# Minibinder substitutions against a Pseudomonas DUF1845 domain-containing protein

Target, a DUF1845 domain-containing protein from Pseudomonas: MAIQSPPSIDDFEGLRARSKGAVDTAVDYLIRIDNLLVRMGELLYVMQPFQSGRLAIDFNLHRGQTKPFIRVYRKLRAGKGKWTSTNVSHLGLTKRVKRSRDFEPNHKLMLVLCERITQLFVLRAHMLERLRVLIYGATKTLLHRDDELQELEALVGGMLERVEMKFEGQIEVE

Starting minibinder, 74 residues: HDGLDDDEKMIRSFGRIIVRFLRAHGGDISFFMPFFSPYNQELAREAQSVVAEYPGYPEEEILDIFMERVRAAQ

In silico complex, binder last:
């Protein structure tokens, strides 16, 4: 027969510390990714002529959070110096790099930069999704199960009290 | 304050990036110059000149002077 010891409280404190450390590290990486995307946006700005079809990275507020968006800026024919922009996907970004004469000097470098931008957007989304699953999973599970755990704790506590009182009663009779 | 047209806003934003590069890299953007488009190299040289002539000026004042020079060169 095997006798097993219950998990010690120290095992759970170690798990708590590692979990907090992992979350802190993930948040630190997200901050580093966004700082890098700011710099890559500046590179995009200086590497392209002031002509229609420019790619940009803009940070805008979306649902209470500041997020990076990739945009294509196009010059409006109707007015000198007027521009419009549309949000575009980070996927396949290299296919949006213009190849006209004024864009050509930096074309190879633009392809490399855009590949890295795509990779950072993918990593950013992946890390955010892992954090969301952790946060929502833990929160929803705890709220849903809290009443059940309280009921079981009360039941087990009552059973232990009855066993303890019966054991004490036997001792006192003798 | 008349609104700058969108072209002027983009040129001013370019100047801001260059001023920040210069201040982050001790007034030298030679490493970054080959990554600029040809016209942007000319703008970058102008912004570098203004920063060198008015050290310690606030960013917005540097950009105002930069824009005056860009307009005068038209």
């Amino acid at each position: 027969m095997a006798i097993q010891s219950p998990p010690s409280i120290d095992d759970f404190e170690g798990l708590r510390a590692r979990s907090k450390g992992a979350v802190d590290t993930a948040v630190d990486y997200l901050i580093r990714i966004d700082n890098l995307l700011v710099r890559m946006g500046e590179l995009l700005y200086v590497m392209q002529p002031f002509q229609s079809g420019r790619l940009a990275i803009d940070f805008n507020l979306h649902r209470g959070q500041t997020k990076p968006f990739i945009r294509v800026y196009r010059k409006l024919r109707a007015g000198k110096g007027k521009w419009t922009s549309t949000n575009v996907s980070h996927l396949g970004l290299t296919k949006r790099v213009k190849r006209s004469r004024d864009f050509e000097p930096n074309h190879k470098l633009m392809l490399v930069l855009c590949e890295r931008i795509t990779q950072l957007f993918v990593l950013r989304a992946h890390m955010l999704e892992r954090l969301r699953v952790l946060i929502y999973g833990a929160t929803k599970t705890l709220l849903h199960r809290d009443d059940e755990l309280q009921e079981l704790e009360a039941l087990v506590g009552g059973m232990l009290e009855r066993v303890e009182m019966k054991f004490e009663g036997q001792i006192e009779v003798e | 304050h008349d609104g700058l047209d969108d072209d002027e806003k983009m040129i001013r934003s370019f100047g801001r990036i260059i001023v920040r590069f210069l201040r982050a890299h001790g007034g030298d953007i030679s490493f970054f110059m080959p990554f600029f488009s040809p016209y942007n190299q000319e703008l970058a040289r102008e912004a570098q000149s203004v920063v060198a002539e008015y050290p310690g000026y606030p960013e917005e004042e540097i950009l105002d002077i930069f824009m005056e020079r860009v307009r005068a060169a038209q």

The site on the target included a largely hydrophobic helical stretch (Glu42, Leu43, Tyr45, Val46, Met47) and the loop after it (Gln48, Pro49, Phe50). Nearby lay strand residues such as Arg54, Ile57, Asp58, Tyr73, Lys75 and Trp83, a loop from Lys80 to Lys82, and a helical patch of Asp102, Asn106 and Leu109.

All structures and outcomes here came from computed predictions, not from measurement. Each substitution was made in the binder, on the working design, meaning the best variant up to that point. At first this was the starting design, which could not be placed reliably on the target.

## 1. Asp7 to Pro

Asp7, in the binder's first helix, had no contacts that could be assigned. After Asp7 to Pro, the binder was predicted to hold the target more loosely than the working design did, and the substitution was dropped. The variant also lacked a reliable pose. Proline has no backbone amide hydrogen and may have disturbed the helix.

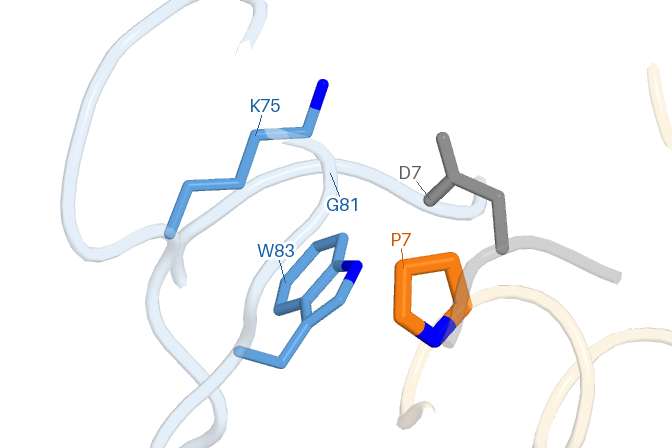
Binder Asp7 to Pro, with the old side chain in gray, the new one in orange, and target Lys75, Gly81 and Trp83 in blue. In every panel, a dashed line is a polar contact in that particular model; the text goes by what most predictions agree on, which may be fewer bonds.

## 2. Tyr57 to Phe

Tyr57 sat in a binder loop, with no known partner on the target. Taken on its own, Tyr57 to Phe appeared neutral for predicted binding, and tyrosine stayed. The binder's placement remained uncertain, and nothing suggested that the lost hydroxyl mattered.

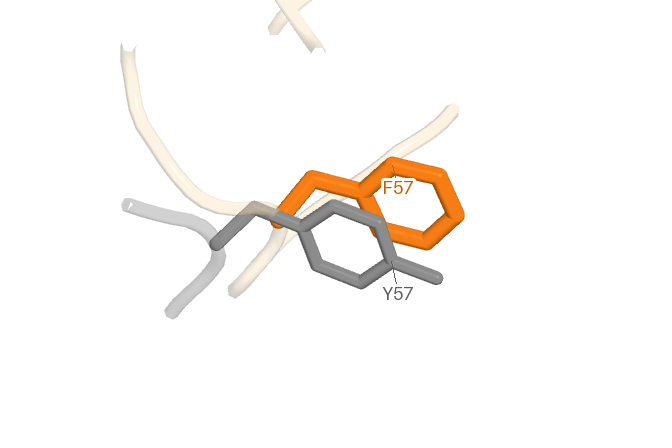
Binder Tyr57 to Phe, with no target residue near enough to be drawn.

## 3. Asn40 to Pro

Asn40 lay in the binder's second helix, its contacts undefined. Predicted binding after Asn40 to Pro was tentatively reduced, so asparagine was retained. No trustworthy pose emerged to explain this, though proline both removed a hydrogen-bonding side chain and restricted the backbone.

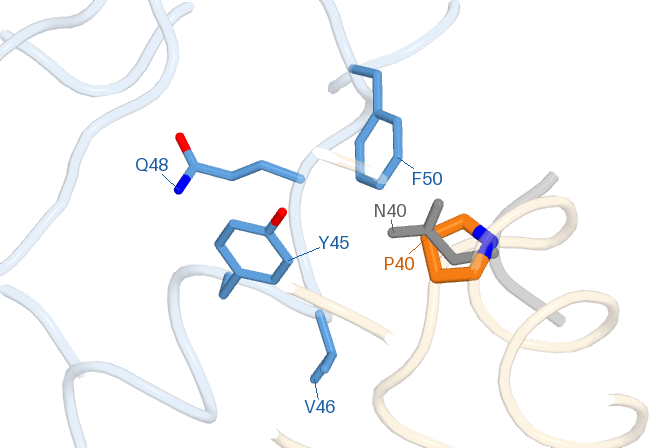
Binder Asn40 to Pro, with target Tyr45, Val46, Gln48 and Phe50.

## 4. Asp6 to Trp

Asp6, in the binder's first helix, likewise had no established contacts. With Asp6 to Trp in place, modelled binding was weaker than for the working design, and the substitution was set aside. This variant could not be positioned with confidence either. A bulky aromatic ring may simply have been a poor replacement for a small acid near the start of a helix.

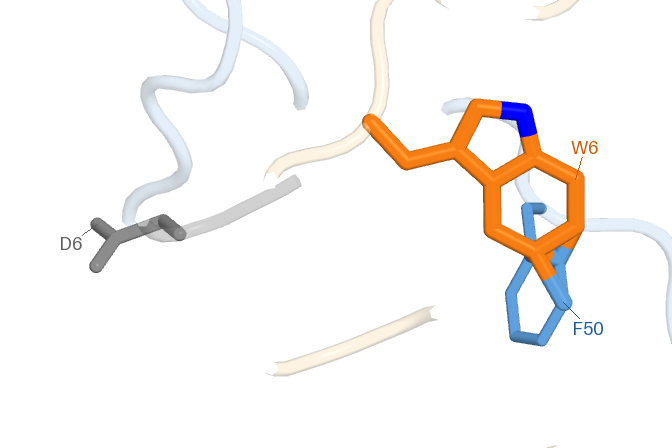
Binder Asp6 to Trp, with the old binder laid onto the new pose and target Phe50 drawn.

## 5. Ile17 to Met

What Ile17 of the binder's first helix touched was also unresolved. With Ile17 to Met applied, binding was expected to be reduced, and isoleucine stayed. The pose was still uncertain, so contacts offered no explanation. Both residues are hydrophobic, which suggested that shape or flexibility made the difference.

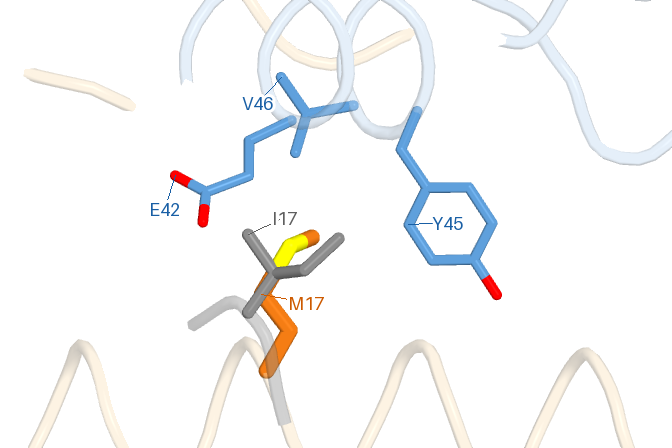
Binder Ile17 to Met, with target Glu42, Tyr45 and Val46.

## 6. Ser37 to Pro

Ser37 sat in the loop just before the binder's second helix, with no assignable contacts. After Ser37 to Pro, the binder was predicted to hold the target far more tightly than the working design did, and this variant became the working design.

The complex now had a well-defined pose, with Pro37 resting against target Met47, Gln48 and Pro49. The proline ring offered a compact nonpolar surface where the target's helix gave way to a loop. It probably also stiffened the binder's loop in a shape that suited the site.

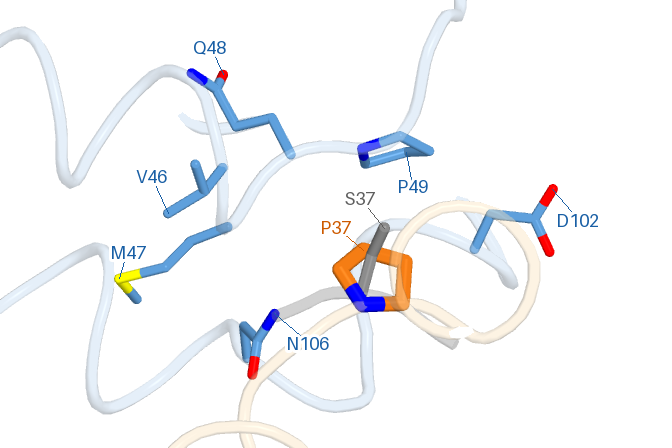
Binder Ser37 to Pro, with target Val46, Met47, Gln48, Pro49, Asp102 and Asn106.

## 7. Phe36 to Leu

Phe36, in the same binder loop, lay against target Val46. Taken on its own, Phe36 to Leu appeared to favor binding in the prediction, and it was carried forward.

Leu36 still touched Val46, and the new contacts arose elsewhere. Binder Asp7 formed a salt bridge with target Lys75, binder Ile11 met target Phe50, and binder Phe32 reached target Val46. The smaller side chain may have kept the hydrophobic contact while letting the rest of the binder settle closer.

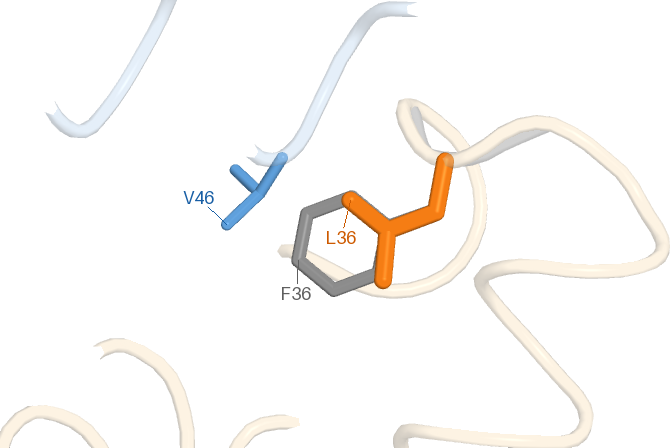
Binder Phe36 to Leu, with target Val46.

## 8. Met10 to Asn

Met10, in the binder's first helix, nestled against target Phe50, Arg54 and Trp83, and its backbone hydrogen-bonded to target Tyr45. Computed binding after Met10 to Asn was tentatively reduced, and methionine was kept.

Asn10 preserved the backbone bond and the Phe50 contact but no longer reached Arg54 or Trp83. Binder Ile11 also lost its contact with Phe50. A short polar amide was probably unable to cover this largely aromatic surface as the longer, nonpolar methionine had.

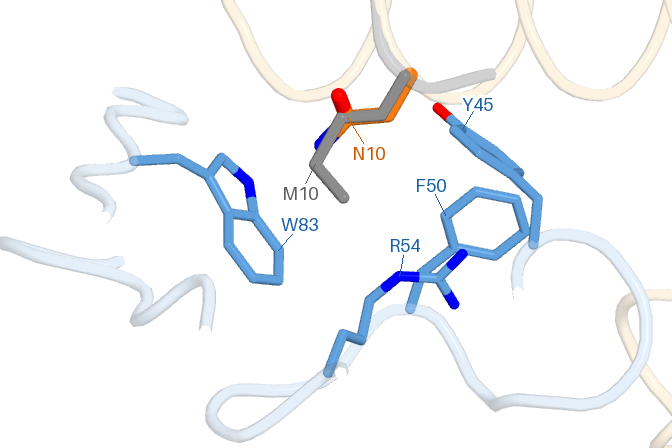
Binder Met10 to Asn, with target Tyr45, Phe50, Arg54 and Trp83.

## 9. Asp7 to Lys

In the working design, binder Asp7 made a salt bridge with target Lys75 and a hydrogen bond to target Trp83. It also lay against target Gly81, with a hydrogen bond between their backbones. With Asp7 to Lys in place, predicted binding was weaker than for the working design, so aspartate stayed.

Lys7 only grazed target Phe50, Gly81 and Trp83, and the polar bonds were gone. A lysine side chain cannot accept a hydrogen bond as a carboxylate does, and its positive charge was probably unwelcome near Lys75.

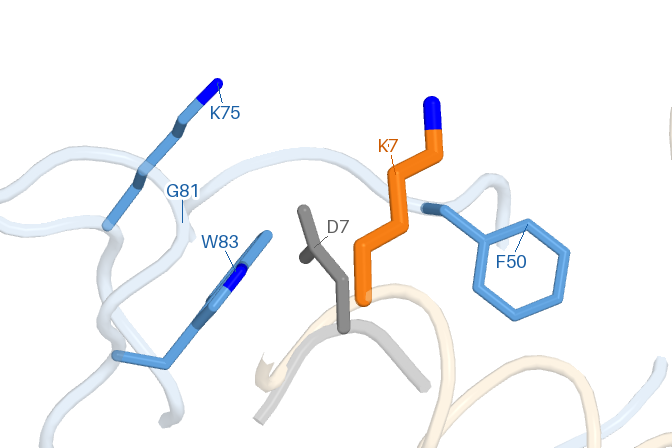
Binder Asp7 to Lys, with target Phe50, Lys75, Gly81 and Trp83.

## 10. Ser13 to Arg

Ser13, in the binder's first helix, touched only target Tyr45. With Ser13 to Arg applied, binding was expected to be enhanced, and the substitution joined the working design.

Arg13 kept the Tyr45 contact and added a hydrogen bond to the backbone of target Ile57 and a salt bridge with target Asp58. Its length carried a positive, hydrogen-donating group to a strand that serine had not reached. These gains apparently outweighed the accompanying loss of the salt bridge between binder Asp7 and target Lys75.

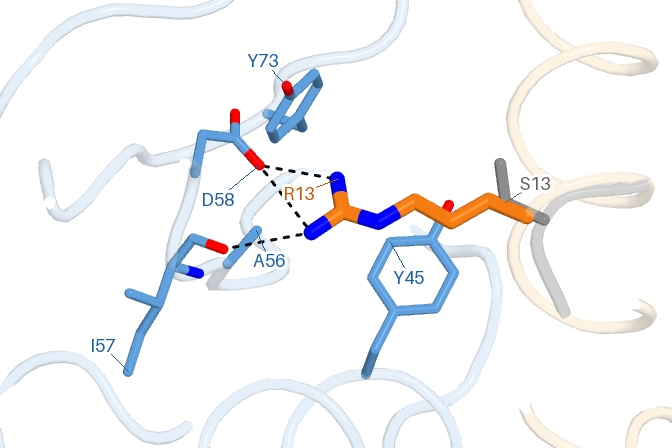
Binder Ser13 to Arg, with target Tyr45, Ala56, Ile57, Asp58 and Tyr73.

## 11. Phe35 to Trp

Binder loop residue Phe35 leaned on target Leu109, and its backbone hydrogen-bonded to target Asn106. Taken on its own, Phe35 to Trp appeared neutral for modelled binding, and it was not adopted. Trp35 made the same contacts. The larger ring found no additional partner, and the backbone bond seemed indifferent to which aromatic residue supplied it.

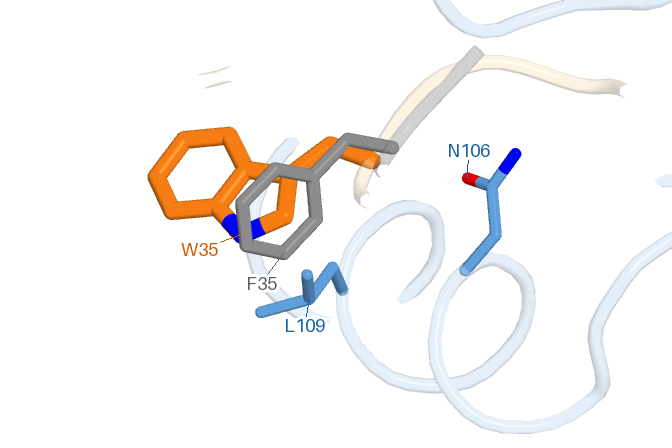
Binder Phe35 to Trp, with target Asn106 and Leu109.

## 12. Pro37 to Asp

Binder Pro37 sat against target Met47, Gln48 and Pro49. After Pro37 to Asp, the binder was predicted to grip the target more loosely than the working design did, and proline remained.

Asp37 touched only Pro49. Like serine, aspartate is polar and leaves the backbone freer, so both comparisons suggested that this position benefited from proline's nonpolar ring, its rigidity, or the two together.

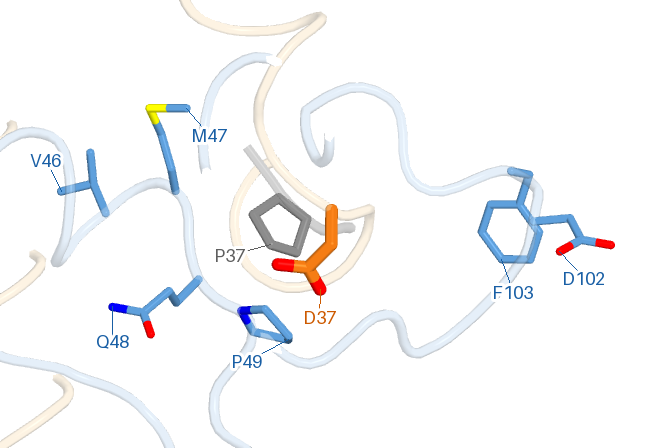
Binder Pro37 to Asp, with target Val46, Met47, Gln48, Pro49, Asp102 and Phe103.

## 13. Arg13 to Glu

Binder Arg13 lay along target Tyr45 and bonded to the Ile57 backbone and to Asp58. Predicted binding after Arg13 to Glu was tentatively reduced, and arginine was retained.

Glu13 kept only the Tyr45 contact. Its carboxylate could not replace arginine as a hydrogen-bond donor and was likely repelled by Asp58. Together with the serine comparison, this pointed to a need for both reach and positive charge.

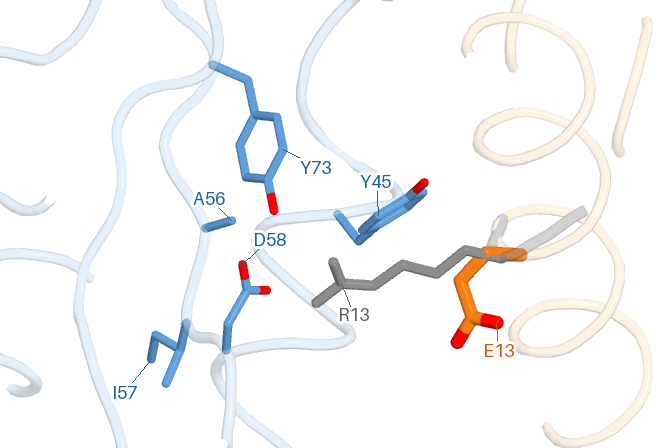
Binder Arg13 to Glu, with target Tyr45, Ala56, Ile57, Asp58 and Tyr73.

## 14. Phe21 to Leu

Phe21, farther along the binder's first helix, touched target Leu43. With Phe21 to Leu in place, computed binding was about the same as for the working design, which kept phenylalanine. Leu21 made no consistent contact with the target, so the ring's contact with Leu43 had probably contributed little.

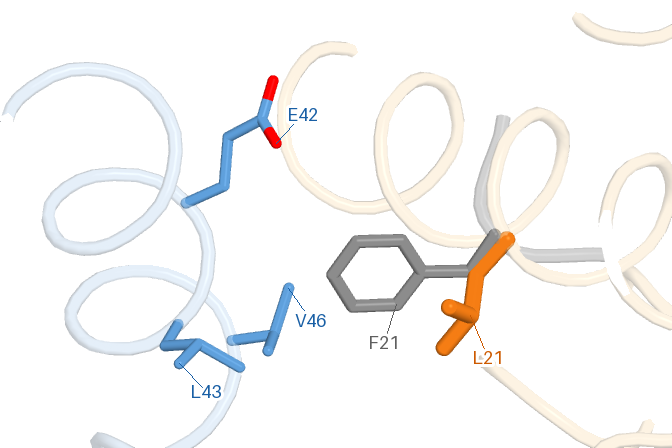
Binder Phe21 to Leu, with target Glu42, Leu43 and Val46.

## 15. Met10 to Leu

Binder Met10 contacted target Phe50, Arg54 and Trp83, with its backbone bonded to target Tyr45. With Met10 to Leu applied, binding was expected to be maintained, and the working design was left unchanged.

Leu10 kept the backbone bond and the Phe50 and Trp83 contacts, and touched target Tyr73 in place of Arg54. Leucine is similar in size to asparagine, which had fared worse, so hydrophobic character seemed to matter more here than methionine's length.

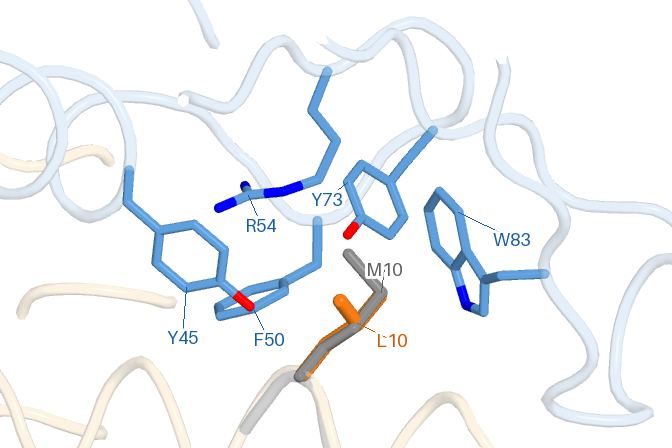
Binder Met10 to Leu, with target Tyr45, Phe50, Arg54, Tyr73 and Trp83.

## The final design

The best design of the series combined Ser37 to Pro, Phe36 to Leu and Ser13 to Arg. It ranked far above the start in predicted binding, and its interface was modelled with confidence.

Final sequence: HDGLDDDEKMIRRFGRIIVRFLRAHGGDISFFMPFLPPYNQELAREAQSVVAEYPGYPEEEILDIFMERVRAAQ

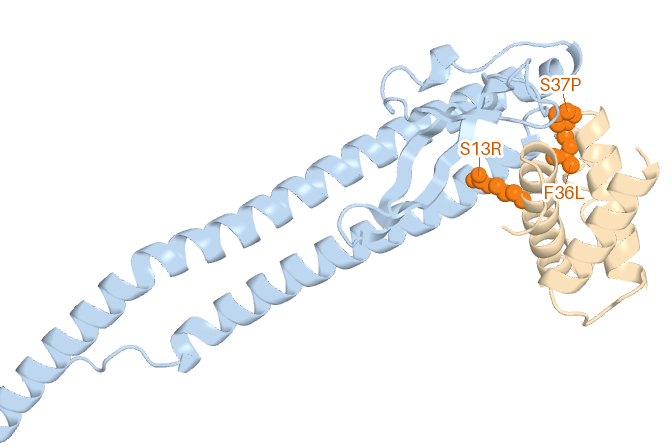
The whole final complex, with the target in pale blue, the binder in pale orange, and the side chains that differ from the start as orange spheres.

## What this target wants from a binder

The predictions favored a hydrophobic face over target Tyr45, Val46 and Phe50. The binder supplied it through Met10, Ile11, Phe14, Ile17 and Ile18 in the first helix, Phe32 and Leu36 in the loop, and Tyr39 and its own Leu43 in the second helix, though most of these were never varied. Binder position 10 accepted methionine or leucine, and position 36 did better with leucine than with phenylalanine. The largest gain came from a rigid proline at binder position 37, against target Met47, Gln48 and Pro49.

Around that core, the predictions favored matched polar groups: a long, positive side chain at binder position 13 for target Ile57 and Asp58, and aspartates at 6 and 7 for the target stretch from Gly81 to Trp83. Binder Asn40 hydrogen-bonded to the backbone of target Val46 and Gln48. Binder positions 21, 35 and 57 each tolerated the one conservative substitution tried.

The predictions disfavored asparagine at binder position 10, serine or aspartate at 37, and charge reversal at 7 or 13. Proline at 7 or 40, tryptophan at 6 and methionine at 17 also ranked worse, although they were tried only before the binder had a reliable pose, leaving the reasons to avoid them less certain.